# Fitting an antibody to a HicB antitoxin

The starting design is an antibody Fv modelled against a HicB family antitoxin from a type II toxin-antitoxin system of an unclassified Moraxella. Its VH loops lie along a target helix, while its VL loops reach that helix and a neighboring strand and loop.

Target: MTNTMTINDHEAIITFDSEIGLFYGEFIGLNGSAGFYGDSTDDLYEQGALSLHRFLEVCSEQGINPYQS

Starting design: VH: EVQLQQFGAELVKPGASVKISCKASGYTITDGYIDWVKQSHGKSLEWIGDIDPGSGLIVYNQKFKGKATLTVDKSSSTAYMELRSLTSEDTAIYYCARGRSIYIDHWGQGTSVTVSS VL: DIVMTQSPSSLSVSAGEKVTMSCKSSQSLRILKDGIYALAWYQQKPGQPPKLLISGASKRASGVPDRFTGSGSGTDFTLTISSVQAEDLAVYYCQNYLNLRFTFGAGTKLELK

In silico complex, binder last:
């Protein structure tokens, strides 16, 4: 099992959260935090795409480069 | 003026389903998420989930997966939430709201759902 | 889930007094490295839906009077009302927006003597 996934050309690190019984993903290489949860590979792709989109919206609203601090 | 119109009250029997509507006006419904929030009497607010009207993609609070189903009809600018298998614990006011990426900026008036014993 | 703890559960103050209420999160709410926090405050007056007061921990929403101030960072956030007015009678809720798992605090009820 790999610890990473590529979602919309972005890499995320995947870990299992045993307290809630879900996988947790967090994107790397971003100017902030964009995490997500899923119960399957397909769910992780969908939820990761949503999390990334919302992070990019925050950056757009704040006038901040999503990849540069 | 941004408005999210909800209608007053629903009285339903245990085990039944209810579908609550939320009509958006004063903006294009795809400009923002539609969030749903539960408020039980004497209790705090609980986030149920939201839907992106543009893509139709949904984020649910895990507690409400299987309980709530969120949909949107863009042609009528109306969002819906269906609650299934109702019990007395589902008796609450249900708000729809326009979500932004890190806050909710407009709330509907709420629909009161009462599940009879 | 991120647990949001609000204190006190209720306050009773006289008009004109300064009020401070606390919202603490079980995890840091920093969403951007430059200090943007995924934390909002809402006011709910009796018989009404909630209304946005503060976003990003400290940004007042349009039309919110200057007497309302949001502050804090990391896990500790504060809403301050510098001079309470009669119209401020409400329950105040904080909410986190991190990682697609959004949770509310239990609220602080503000009453006037």
């Amino acid at each position: 099992m790999t610890n990473t996934m590529t979602i919309n050309d972005h890499e995320a690190i995947i870990t299992f959260d045993s307290e809630i019984g879900l996988f947790y993903g967090e994107f790397i290489g971003l100017n902030g935090s964009a995490g997500f949860y899923g119960d399957s590979t397909d769910d992780l792709y969908e939820q990761g795409a949503l999390s990334l989109h919302r992070f990019l919206e925050v950056c757009s609203e704040q006038g901040i480069n999503p990849y540069q601090s | 003026e941004v408005q999210l119109q909800q209608f007053g009250a629903e009285l339903v029997k245990p085990g039944a389903s209810v579908k609550i509507s939320c009509k958006a006006s004063g903006y294009t419904i795809t400009d923002g998420y539609i969030d749903w929030v539960k408020q039980s009497h004497g209790k705090s607010l609980e986030w149920i989930g939201d839907i992106d009207p543009g893509s139709g993609l949904i984020v649910y609070n895990q507690k409400f997966k299987g309980k709530a189903t969120l949909t949107v009809d863009k042609s009528s600018s109306t969002a819906y939430m269906e609650l299934r298998s109702l019990t007395s614990e589902d008796t609450a006011i249900y708000y729809c709201a326009r979500g932004r990426s890190i806050y909710i900026d407009h709330w509907g008036q709420g629909t009161s759902v009462t599940v009879s014993s | 889930d991120i647990v949001m703890t609000q204190s006190p559960s209720s306050l009773s103050v006289s008009a004109g007094e300064k009020v401070t209420m606390s919202c603490k999160s079980s995890q840091s709410l920093r969403i951007l490295k430059d200090g943007i926090y995924a934390l909002a405050w809402y006011q709910q007056k009796p018989g009404q839906p909630p209304k946005l007061l503060i976003s990003g921990a400290s940004k007042r929403a349009s039309g919110v009077p200057d007497r309302f101030t949001g502050s804090g960072s990391g896990t500790d956030f504060t809403l301050t009302i510098s001079s309470v007015q009669a119209e401020d009678l409400a329950v105040y809720y904080c909410q986190n927006y991190l990682n697609l798992r959004f949770t509310f605090g239990a609220g602080t009820k503000l009453e006037l003597k």

Numbering is sequential along each chain. Binder residues carry VH or VL, and all others belong to the target. Initially, VH Asp50 forms a salt bridge with Arg54, VH Tyr33 hydrogen-bonds to Glu57, and VL Ile31 and VL Lys33 pair backbones with Ser33 and Asn31.

Every structure and outcome here is a model's prediction, untested by experiment.

## Mutant 1

VL Lys33 rests against Asn31. Does tyrosine in its place enhance binding? Yes, predicted binding improves, and the change is kept. The backbone bond survives and contact extends to Gly32, suggesting that a ring covers this loop better than a flexible, charged chain.

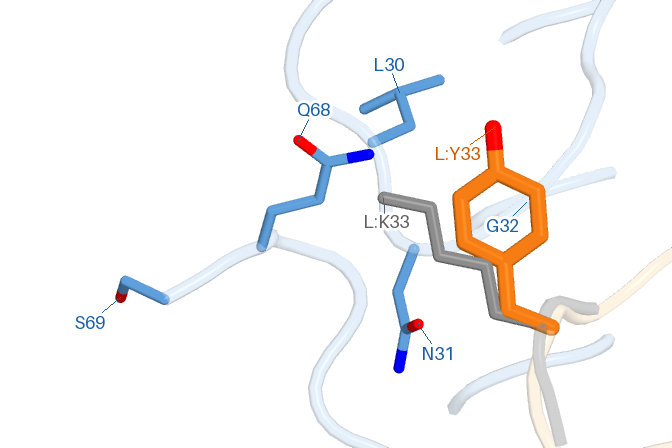
Tyrosine (orange) in place of VL Lys33 (gray), beside target Asn31 and Gly32 (blue). In every panel, a dashed line is a polar contact in that particular model; some don't hold up in repeat predictions, and the text doesn't count them.

## Mutant 2

VL Leu32 touches Phe55 and Val58, and VL Leu100 touches Leu50 and Arg54. What is expected from isoleucine and arginine in their respective places, plus valine in place of VH Ile58 and glutamate in place of VL Tyr97? Probably greatly diminished binding. No reliable pose emerges. Arginine near Arg54 may be repelled, but no single change can be blamed.

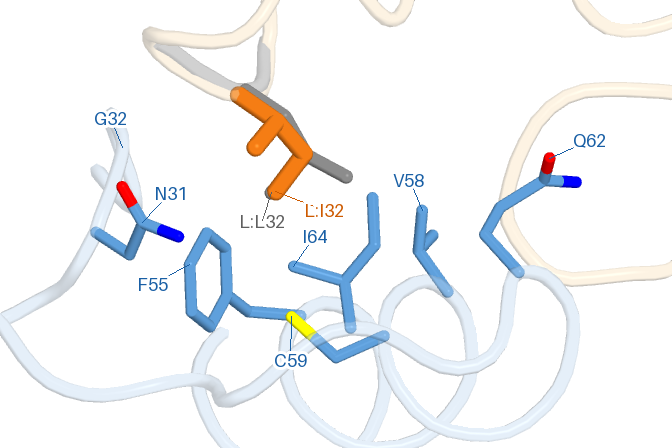
Isoleucine in place of VL Leu32, near Phe55 and Val58.

## Mutant 3

VL Asn99 bonds to Gly35's backbone, and VL Leu100 lies against the helix. Do arginine and isoleucine in their respective places hurt, alongside lysine in place of VL Arg30 and leucine in place of VL Tyr33? Yes, they hurt predicted binding. Arginine loses the Gly35 bond and isoleucine misses Arg54; either could contribute.

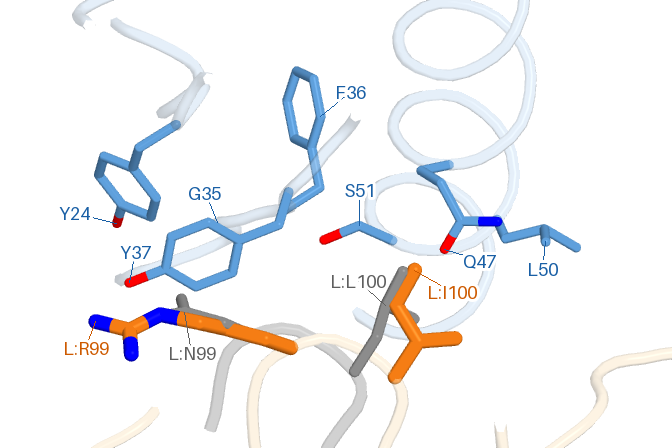
Arginine and isoleucine in place of VL Asn99 and VL Leu100, near Gly35 and Leu50.

## Mutant 4

VH Leu57 touches Glu46 and Leu50. Does tyrosine in its place enhance binding? No, predicted binding is about the same, so leucine stays. The ring keeps only Leu50, which apparently accepts either side chain.

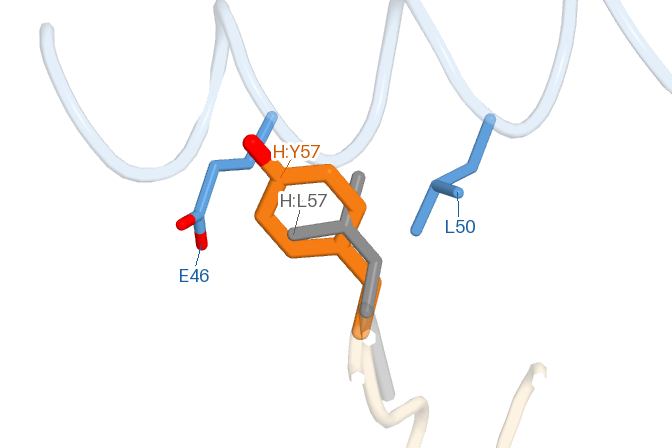
Tyrosine in place of VH Leu57, near Glu46 and Leu50.

## Mutant 5

VH Tyr33 bonds to Glu57, and VL Leu32 covers Phe55 and Val58. What should follow from leucine and arginine in their respective places, with aspartates in place of VH Val59 and VL Asn99? Probably much weaker binding. The model finds no dependable placement, perhaps because a hydrogen-bonding group disappears while charge meets a hydrophobic patch.

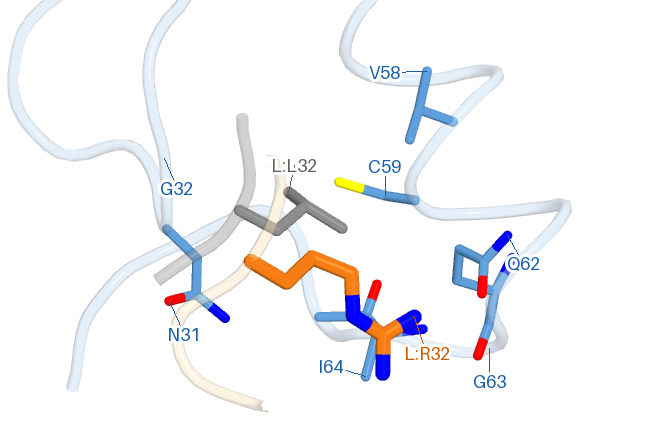
Arginine in place of VL Leu32, overlaid on the earlier pose near Val58 and Ile64.

## Mutant 6

VH Ser101 hydrogen-bonds to Glu61. Does alanine in its place hurt? No, it is predicted to help, and joins VL Tyr33 in the best design so far. Alanine trades that bond for packing and a backbone hydrogen bond with Arg54, possibly by letting the loop settle differently.

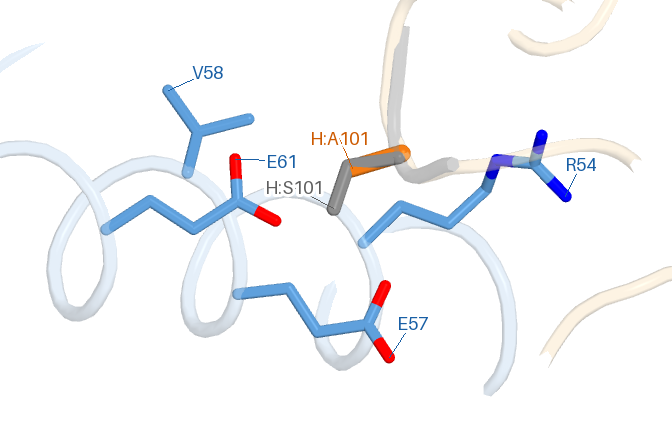
Alanine in place of VH Ser101, near Arg54 and Glu61.

## Mutant 7

VL Asn99 now touches Tyr24 and Gly35. Does threonine in its place enhance binding? No, it reduces modelled binding. Contact shifts from Tyr24 to Tyr37, and two VH backbone bonds to the target vanish. The branched side chain may shift the antibody's seating.

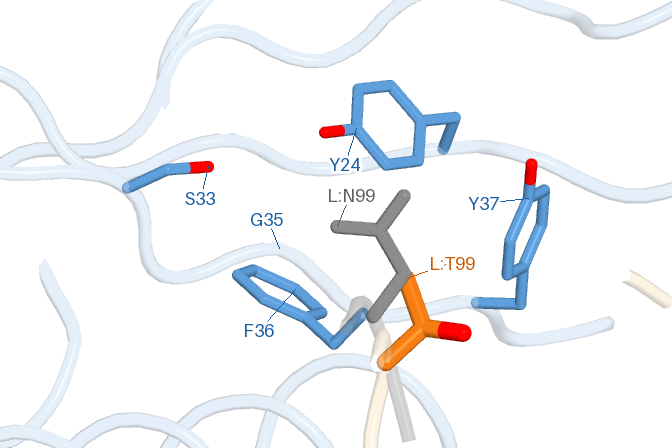
Threonine in place of VL Asn99, near Tyr24, Gly35 and Tyr37.

## Mutant 8

VH Asp52 and VH Gly54 lack steady contacts, VH Leu57 meets Glu46 and Leu50, and VL Tyr33 covers the Asn31 loop. What is expected from leucine, glutamate, tyrosine and phenylalanine in their respective places? Probably improved binding, and all four carry forward.

VH Leu52 gains Leu50, VH Glu54 grazes His53, and both rings keep their predecessors' contacts. Extra hydrophobic cover for Leu50 is a plausible reason, though no change is isolated.

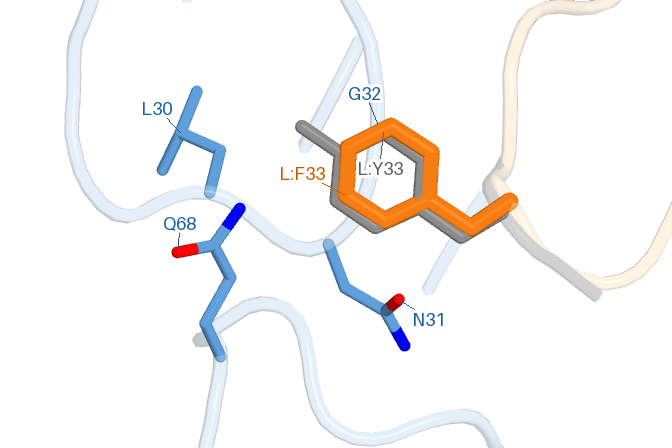
Phenylalanine in place of VL Tyr33, near Asn31, Gly32 and Gln68.

## Mutant 9

VL Phe33 pairs backbones with Asn31, and VL Tyr97 touches Arg54. Does proline in place of VL Phe33 hurt, with leucines in place of VH Tyr57, VL Ile31 and VL Tyr97? Yes, predicted binding suffers. Proline, lacking an amide hydrogen, loses the backbone bond, and VL Leu97 leaves Arg54. Both losses may matter.

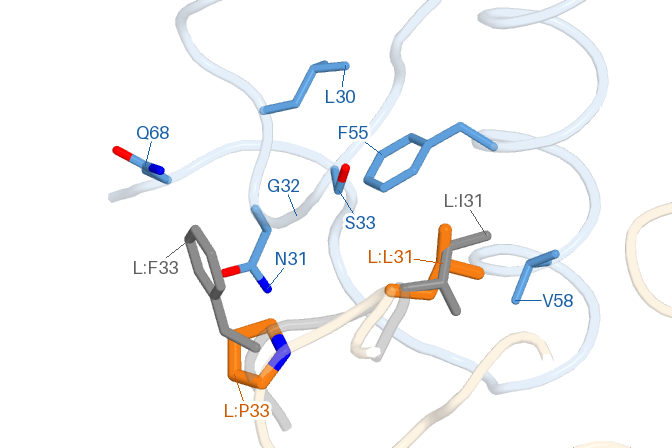
Leucine and proline in place of VL Ile31 and VL Phe33, near Asn31 and Ser33.

## Mutant 10

VH Ala101 touches Arg54 and Glu57, and VH Tyr57 touches Glu46 and Leu50. Do tryptophan and arginine in their respective places enhance binding, with tyrosine in place of VL Ile31 and phenylalanine in place of VL Ile36? No, computed binding falls. Arginine loses Glu46, yet all three rings add contacts, so contacts alone do not explain the decline.

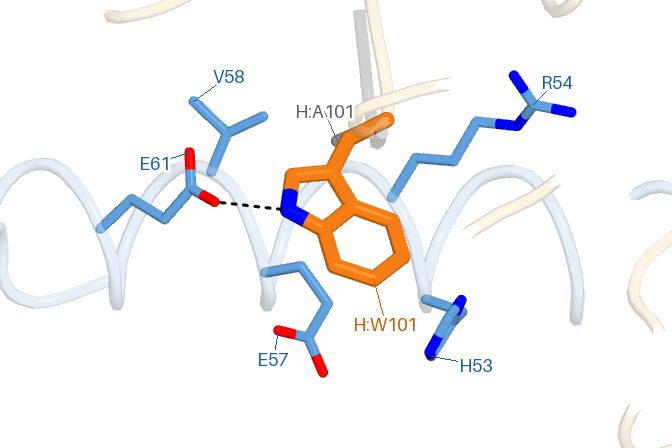
Tryptophan in place of VH Ala101, near His53, Arg54 and Glu61.

## Mutant 11

VL Tyr97 leans on Arg54. What is expected from serine in its place, plus tryptophan, leucine and tyrosine in place of VH Tyr57, VL Ile31 and VL Phe33, respectively? Probably diminished binding. Serine loses steady contact while the other three keep their partners, making the lost ring a suspect. VL Leu32 also slips off Val58.

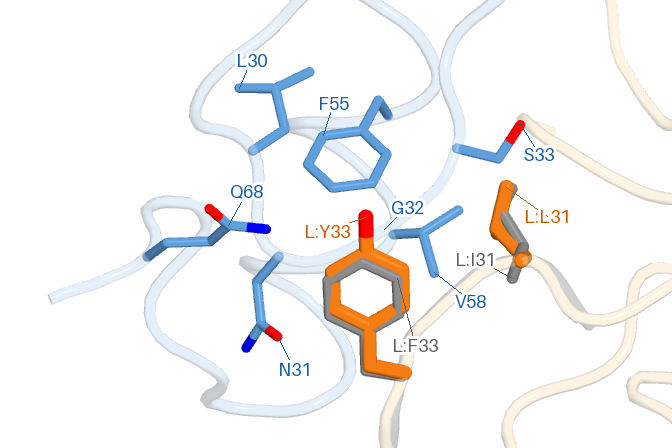
Leucine and tyrosine in place of VL Ile31 and VL Phe33, near Asn31 and Val58.

## Mutant 12

VH Ala101 sits against Arg54 and Glu57. Does arginine in its place hurt? Yes, predicted binding drops sharply, and no convincing pose remains. A long, positive side chain probably crowds the helix and repels Arg54.

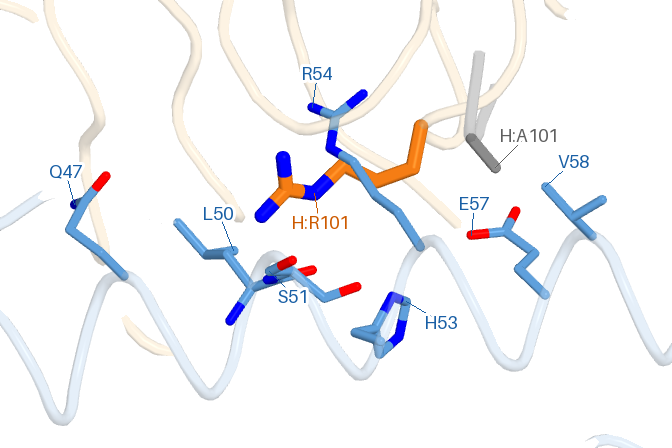
Arginine in place of VH Ala101, overlaid on the earlier pose near Arg54 and Glu57.

## Mutant 13

Does serine in place of VH Ala101, against the same residues, enhance binding? No, predicted binding is essentially unaltered, and alanine stays. Serine regains Glu61 while keeping the backbone bond to Arg54. Alanine's earlier advantage thus seems to depend on the surrounding design.

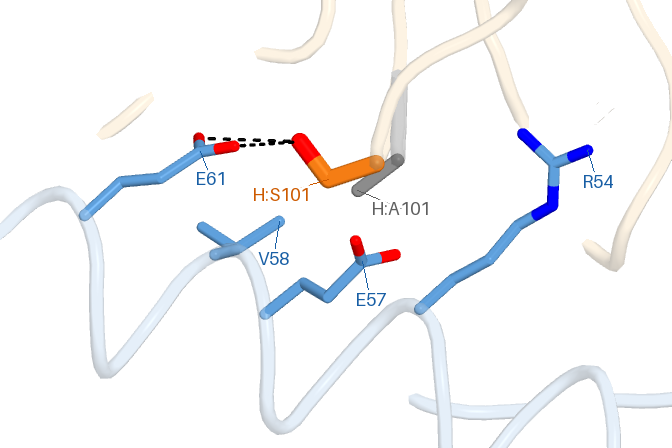
Serine in place of VH Ala101, near Arg54 and Glu61.

## Mutant 14

VH Arg100 only brushes Arg54 and Glu57. What should valine in its place do? Probably weaken binding. Valine grazes Glu61, while VH Ala101 and VL Tyr97 stop packing against Arg54. The arginine may support the loop's shape or complement nearby glutamates.

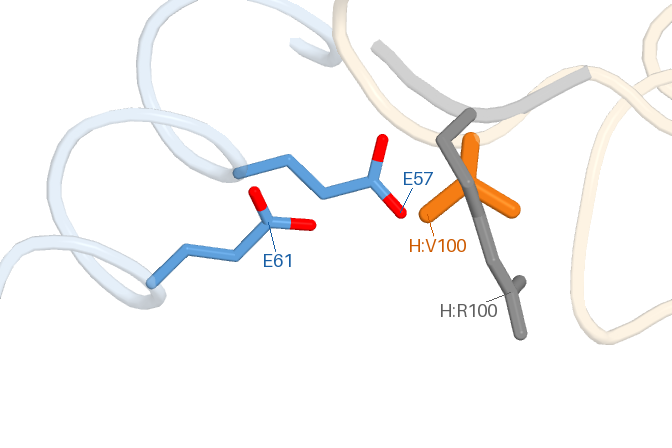
Valine in place of VH Arg100, near Glu57 and Glu61.

## Mutant 15

VL Leu100 nestles against Gln47, Leu50 and Ser51. Does histidine in its place hurt? Yes, it hurts modelled binding. Its partners are unchanged, so contacts offer no explanation; a polar ring may suit this spot less well.

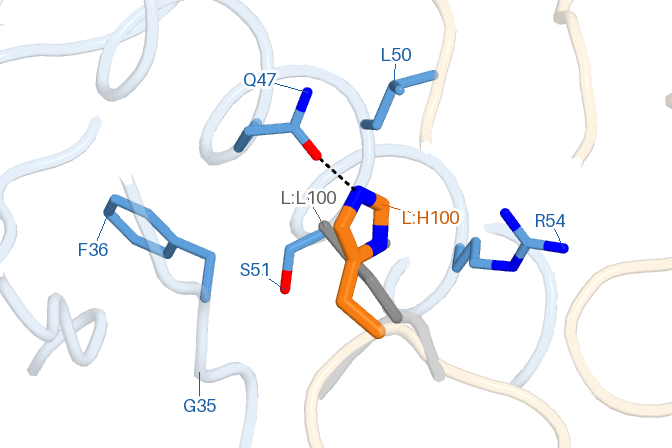
Histidine in place of VL Leu100, near Gln47, Leu50 and Ser51.

## Mutant 16

VL Ile31 pairs backbones with Ser33 and touches Val58. Does leucine in its place enhance binding? No, predicted binding hardly moves, and isoleucine stays. Leucine preserves both interactions, probably because it is similarly sized and nonpolar.

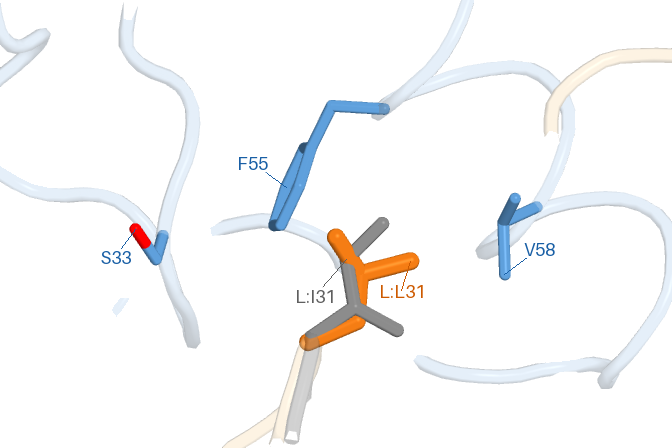
Leucine in place of VL Ile31, near Ser33 and Val58.

## Mutant 17

VL Leu100 meets the helix, VH Val59 skims it, and VL Arg101 brushes Tyr37. What is expected from proline, proline and serine in their respective places, plus tyrosine in place of VL Phe33? Probably far weaker binding. VL Pro100 leaves the helix for Tyr37, and VH Ile58 loses its backbone bond to Gln47. The prolines may distort both loops.

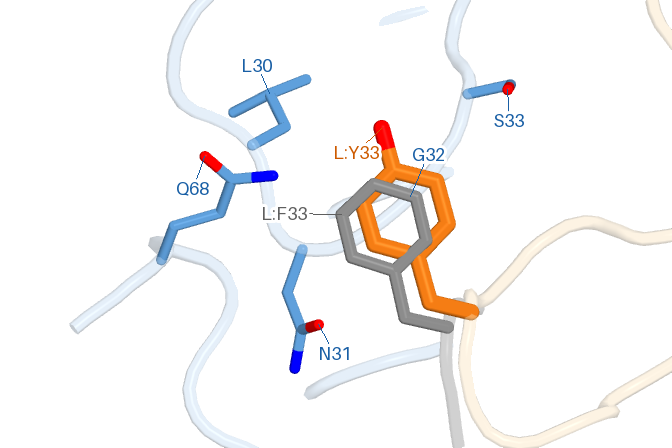
Tyrosine in place of VL Phe33, near Asn31 and Gly32.

## What this target wants

The best design overall is mutant 8, predicted to bind far better than the start. It carries VH Leu52, VH Glu54, VH Tyr57, VH Ala101 and VL Phe33.

Final design: VH: EVQLQQFGAELVKPGASVKISCKASGYTITDGYIDWVKQSHGKSLEWIGDILPESGYIVYNQKFKGKATLTVDKSSSTAYMELRSLTSEDTAIYYCARGRAIYIDHWGQGTSVTVSS VL: DIVMTQSPSSLSVSAGEKVTMSCKSSQSLRILFDGIYALAWYQQKPGQPPKLLISGASKRASGVPDRFTGSGSGTDFTLTISSVQAEDLAVYYCQNYLNLRFTFGAGTKLELK

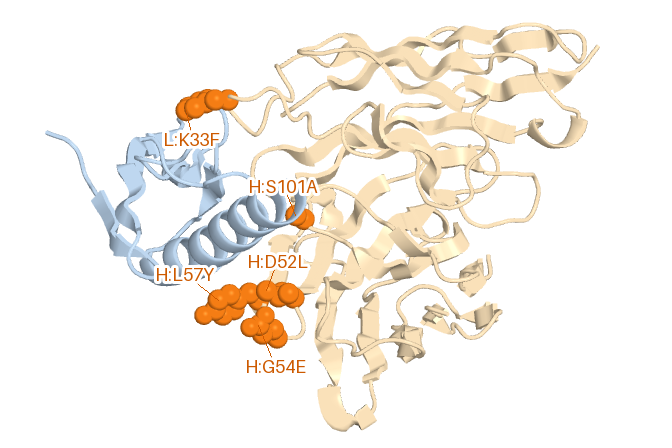
The final complex, with the target pale blue, the binder pale orange and changed side chains as orange spheres.

Along the target's loop and strand, the predictions favor backbone pairing through VL positions 31 and 33, with isoleucine or leucine at the first and an aromatic ring at the second, plus VL Asn99 beside Gly35.

Along the helix, they favor hydrophobic cover: VL Leu32 on Phe55 and Val58, and VH Leu52, VH Tyr57 and VL Leu100 around Leu50. Near Arg54, the favored design retains VH Asp50's salt bridge, the rings of VH Tyr33 and VL Tyr97, and VH Arg100, with a small residue at VH position 101.

They disfavor bulk at that small position, especially arginine, and replacement of VL Asn99 or VL Leu100. Prolines in the contact loops also look risky, though they appear only alongside other changes.